User: How does a small helical protein grip a surface that mixes exposed hydrophobic side chains with charged ones, displacing water without stranding polar groups? The target is an FlhC family transcriptional regulator from Burkholderia, and the binder has 71 residues.

Target sequence: MNSDSNSDGLVHGAQDILDAVAMIRLGARPQMLEIELAMPRDRLLRLYREVKGVSPPKGLLPFSSDWYLTWIANIHASLFYTIYSFLRFKAKCSRVDALVKAYSLYSERCYVAGCCTSLDMTRAWLLIRFVENGDLSCTKCIECGAKFIAYRHDTRRKRVCVSCRPPARAGKRTSGSRKR

Starting binder: EEEKLKGISEEDVEEAKKKAKKMAERAKKNSGDDDEDFQKFLAFFYLINLILAGDDDDDEEEWELIIEFLE

Model: It has to match shape and polarity together. Every structure and outcome here is a model's prediction, with nothing measured in an assay.

The binder starts with its second helix lying along the target's I75 and L79. Its first helix and the following loop meet the target's W71 and P166, while its third helix reaches the target's F86 and L105. Each round changes the incumbent, the best design so far, and is compared with it.

User: What does M23I/N30R/S31A/D37S do?

Model: It is predicted to diminish binding sharply, so the starting design remains the incumbent. Originally, M23 grazes the target's C144, N30 hydrogen-bonds to its C164 backbone, S31 rests on its W71 and P166, and D37 lies against its A113 and G114. The variant has no reliable placement, and no single change can be blamed.

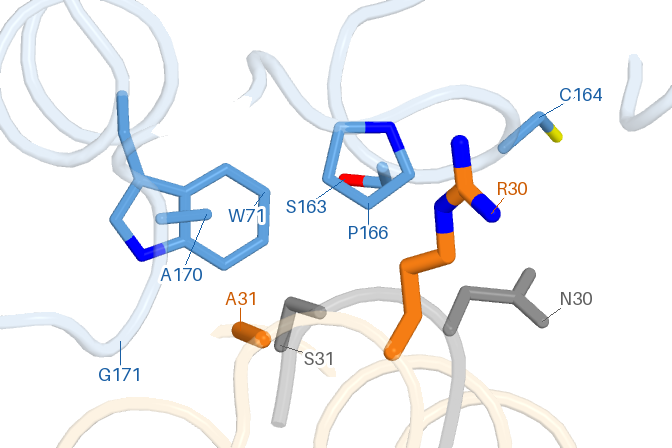
N30R and S31A near the target's W71, C164 and P166, with old side chains gray, new ones orange and target residues blue. Dashes in these pictures mark polar contacts in a single prediction; only those that persist from model to model count as bonds in the text.

User: And F38L?

Model: That design is far less likely to bind, by the model, and is dropped. F38, in the second helix, nestles against the target's W71, I72 and I75. With leucine, no convincing complex emerges. Both are hydrophobic, so this patch probably needs the ring's breadth.

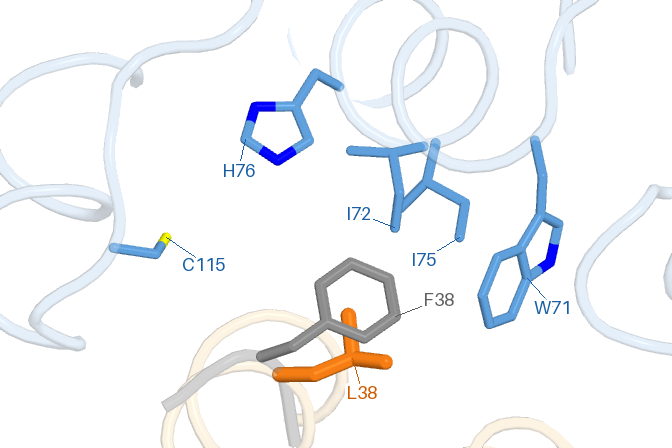
F38L beside the target's W71, I72 and I75.

User: What about E1M, at the binder's tip?

Model: E1M is predicted to boost binding and becomes the incumbent. Neither residue keeps contact with the target. Elsewhere, the binder's S31 gains a backbone hydrogen bond with the target's G171, while the binder's Y46 loses its bond to the target's S163. These distant shifts don't clearly explain the gain.

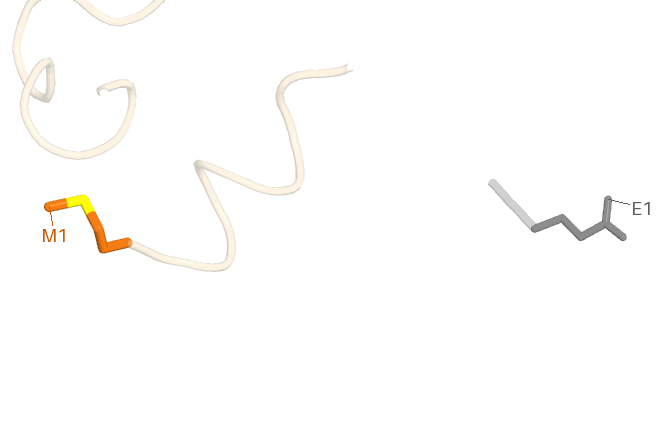
E1M, with no target residue close enough to draw.

User: How does F45Y fare?

Model: The model rates it more likely to bind, and it is carried forward with E1M. This second-helix ring still lies against the target's I75, S78, L79 and A146, and now also hydrogen-bonds to the target's K147 backbone. Tyrosine's hydroxyl plausibly satisfies a polar group at the edge of the hydrophobic patch. The binder's Y46 also regains its bond to the target's S163.

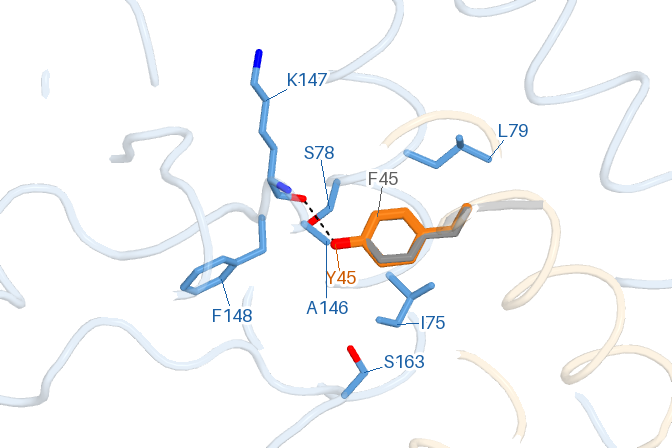
F45Y among the target's I75, S78, L79, A146 and K147.

User: What happens with F41L, one turn away?

Model: Predicted binding diminishes greatly, so phenylalanine stays. F41 sits among the target's I75, H76, L79, Y106 and C110. Leucine picks up the target's R109 and C115 but loses I75 and Y106, and the binder's N30 and D33 lose hydrogen bonds. The smaller side chain seems to fill this pocket poorly.

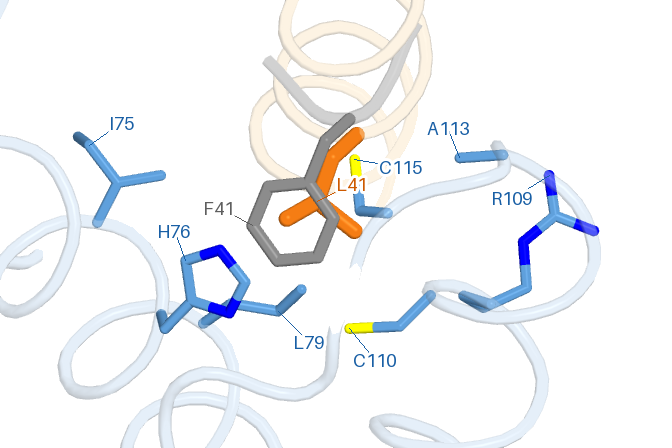
F41L with the target's I75, H76, L79 and C110.

User: And D59H, in the third helix?

Model: The model finds it much less likely to bind, and it is set aside. D59 has no lasting contact with the target, yet the variant cannot be placed with confidence. The contacts offer no explanation.

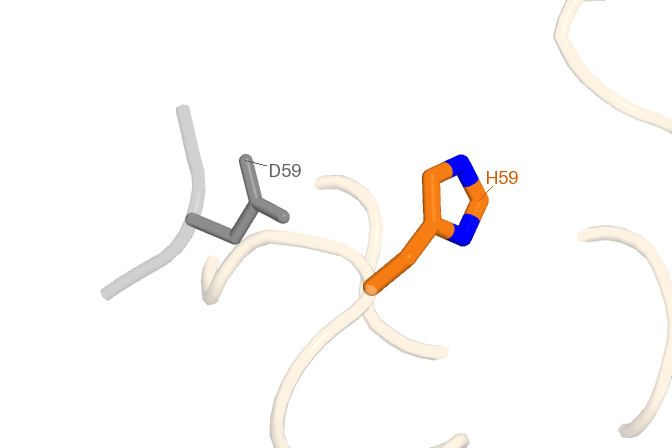
D59H, with no target residue within drawing range.

User: What comes of I67K?

Model: Predicted binding is essentially unchanged, and the incumbent holds. I67, in the third helix, only brushes the target's F86 and A91, and lysine makes no stable contact. Such a marginal position apparently tolerates a charge.

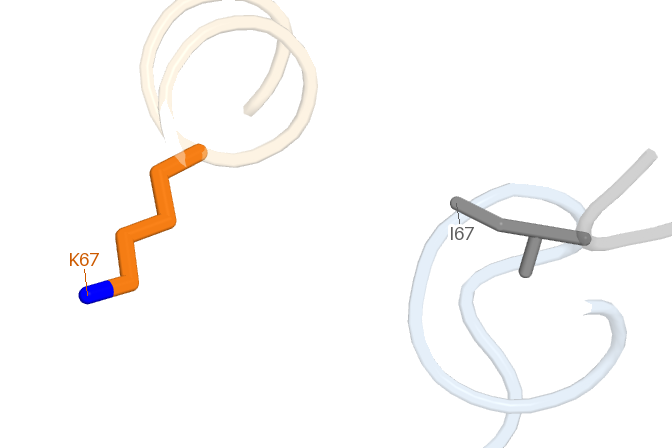
I67K, shown without any nearby target residue.

User: What about D33F, in the loop after the first helix?

Model: The design is about as likely to bind, by the model, so D33 stays. Aspartate hydrogen-bonds to the target's W71 and touches both it and G171. Phenylalanine keeps the packing without the bond, which suggests that the bond is dispensable or that the ring compensates.

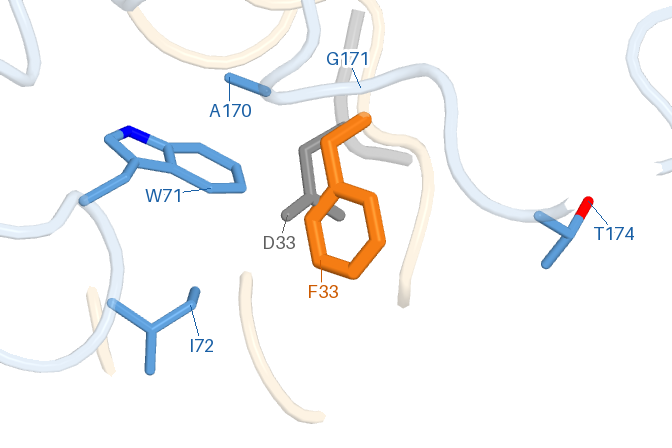
D33F next to the target's W71 and G171.

User: And R26E?

Model: It is predicted to diminish binding severely and is discarded. R26, in the first helix, makes no persistent target contact, and the variant has no dependable pose. Reversing the charge might repel the target's nearby E143 or unsettle an already acidic binder, but no contact establishes either.

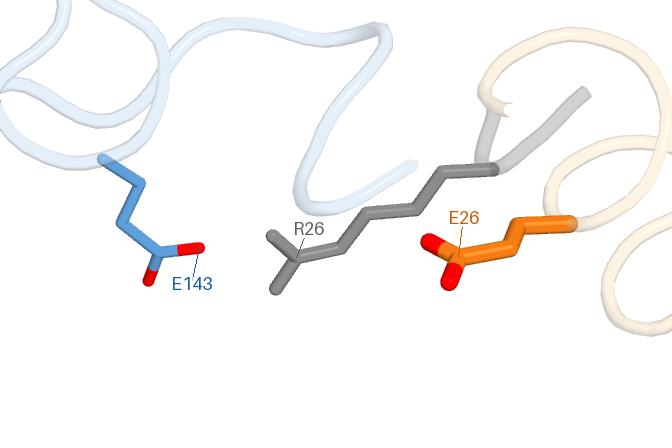
R26E near the target's E143.

User: What does A53L do?

Model: It leaves predicted binding about level and isn't kept. A53, just past the second helix, skims the target's K140, whereas leucine leans on the target's K147. Covering a flexible, probably exposed lysine may be worth little.

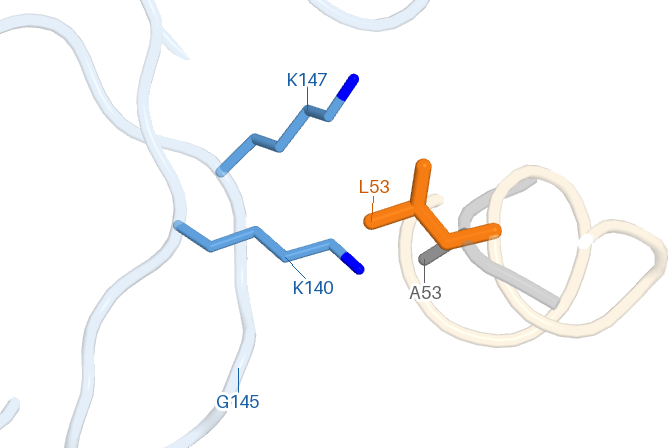
A53L with the target's K140, G145 and K147.

User: How about S31A/G54S/W63M/L70V?

Model: This combination is less likely to bind, by the model, and the incumbent stands. A31 keeps serine's packing on the target's W71 and P166, and S54 adds only glancing contact with the target's K90 and K147. In the third helix, M63 loses tryptophan's hold on the target's F86 and K90, and V70 loses the target's L105. That lost packing is a plausible cause, though the changes aren't separated here.

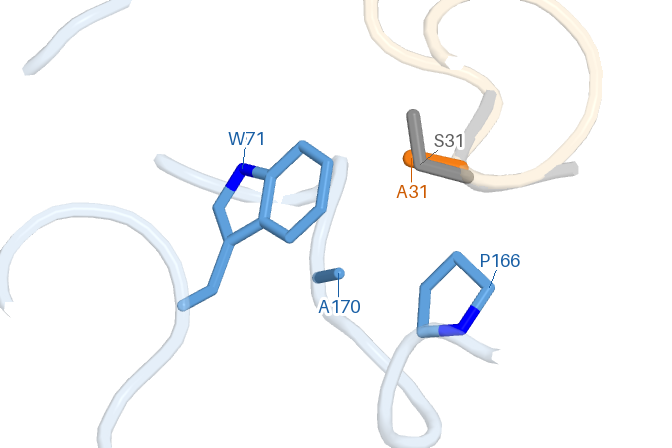
S31A beside the target's W71, P166 and A170.

User: And L70V alone?

Model: The model sees no real difference in binding, so leucine remains. The shorter valine again fails to reach the target's L105. Losing that contact alone therefore seems insufficient to explain the previous round.

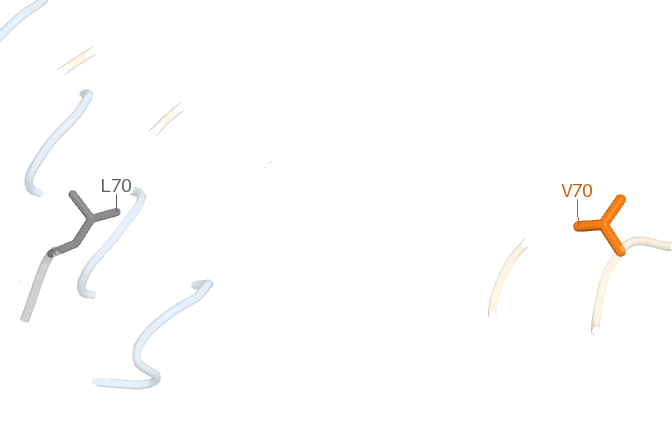
L70V, with no target residue near enough to appear.

User: What is the outcome for L52Q?

Model: A large drop in the predicted likelihood of binding rules it out. L52, at the end of the second helix, presses on the target's T82 and F86. Glutamine, similar in size but polar, yields no trustworthy pose. An amide is probably a poor partner for that nonpolar surface.

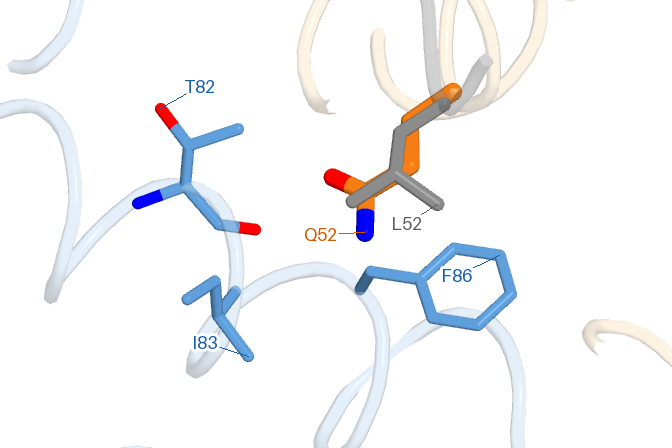
L52Q facing the target's T82, I83 and F86.

User: And D56E?

Model: Predicted binding hardly moves, and aspartate is retained. In the incumbent, this loop residue forms a salt bridge with the target's K140, and glutamate does the same. Flexible partners can presumably absorb the extra length.

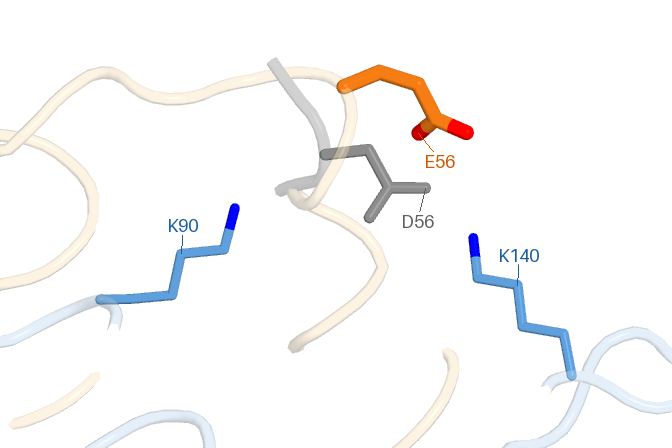
D56E with the target's K90 and K140.

User: What about D37G?

Model: It neither boosts nor diminishes predicted binding appreciably, so the incumbent continues. D37, early in the second helix, rests on the target's A113 and G114. Glycine merely skirts them, while the binder's F41 gains contact with the target's C115. The aspartate side chain appears to contribute little.

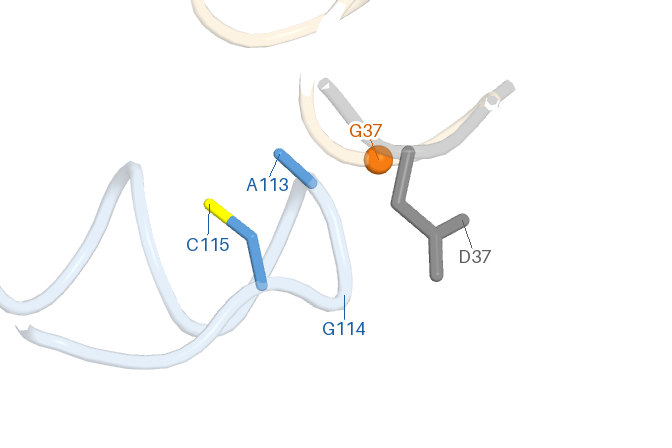
D37G alongside the target's A113, G114 and C115.

User: How does G32L/D37L/F41T/L70K turn out?

Model: It is far less likely to bind, by the model, and goes no further. It replaces a loop glycine near the target's G171, along with the side chains meeting the target's A113, L79 and L105, and no credible pose results. Given F41L, putting a small, polar threonine at 41 is a natural suspect, but this round doesn't isolate it.

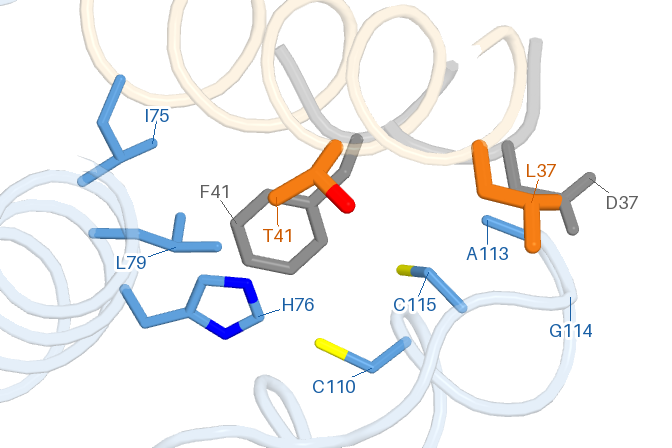
F41T and D37L near the target's I75, H76, L79, A113 and G114.

User: And L52A?

Model: The prediction is a steep loss of binding, so L52 stays. Alanine is nonpolar but probably too short to reach the target's T82 and F86 as leucine does, and the complex is left without a settled arrangement. Together with L52Q, this suggests the position needs both bulk and hydrophobicity.

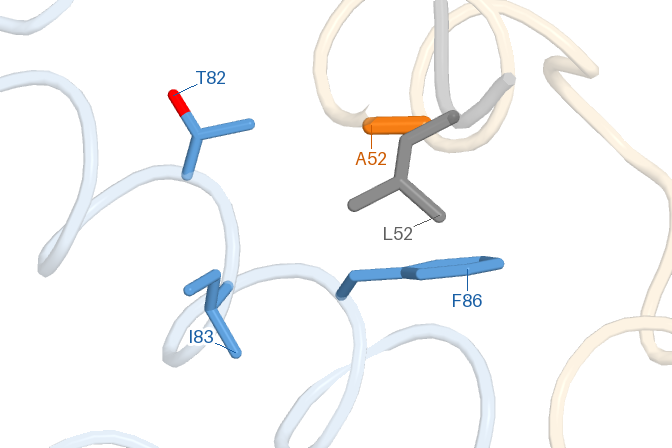
L52A opposite the target's T82, I83 and F86.

User: What does K28M/D59H/E62K/I67K do?

Model: It is predicted to boost binding and becomes the incumbent. H59 and K62 replace acids that had no stable target contact, and both now lie against the target's F86, with H59 also reaching its A91. K67 grazes the target's L105, the binder's W63 gains the target's L87, and position 28 still makes no steady contact.

The third helix may be seated better, with histidine's ring and lysine's hydrocarbon stem covering the target's F86. Yet alone, D59H is strongly unfavorable in the predictions and I67K neutral, so the credit belongs to the combination.

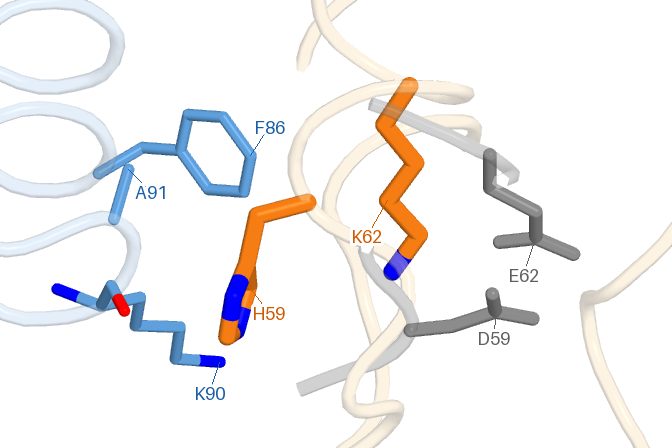
D59H and E62K with the target's F86, K90 and A91.

User: Which design is best overall, and what does this target want?

Model: The best carries E1M/K28M/F45Y/D59H/E62K/I67K. By the model, it is far more likely to bind than the start, and its interface is predicted with confidence.

Final binder: MEEKLKGISEEDVEEAKKKAKKMAERAMKNSGDDDEDFQKFLAFYYLINLILAGDDDDHEEKWELIKEFLE

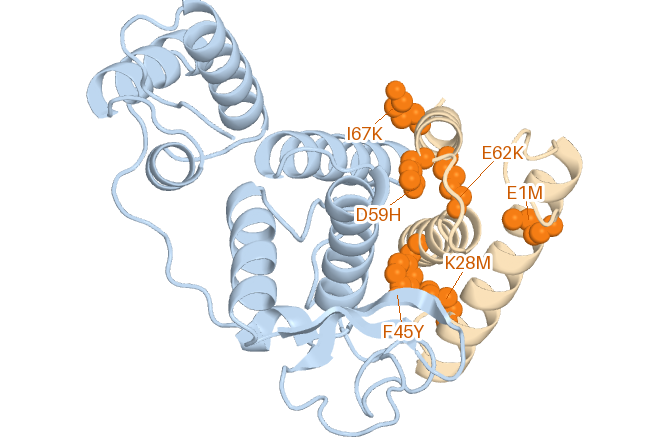
The final complex, with the target pale blue, the binder pale orange and side chains that differ from the start as orange spheres.

The predictions favor an interface carried by the binder's second helix. They prefer phenylalanine at 38 against the target's W71, I72 and I75, and at 41 against its H76, L79 and Y106. Position 45 does best with tyrosine, which adds a hydrogen bond to the target's K147 backbone, and 52 with a bulky hydrophobe on the target's F86. The third helix extends the interface across the target's F86, L87 and L105, with H59 favored only in combination.

The binder's positions 33, 37, 53, 56, 67 and 70 tolerate the single changes tried, without predicted gain. The predictions argue against shrinking the rings at 38 and 41, making 52 small or polar, reversing the charge at 26, or assuming that a residue without target contacts is free to change.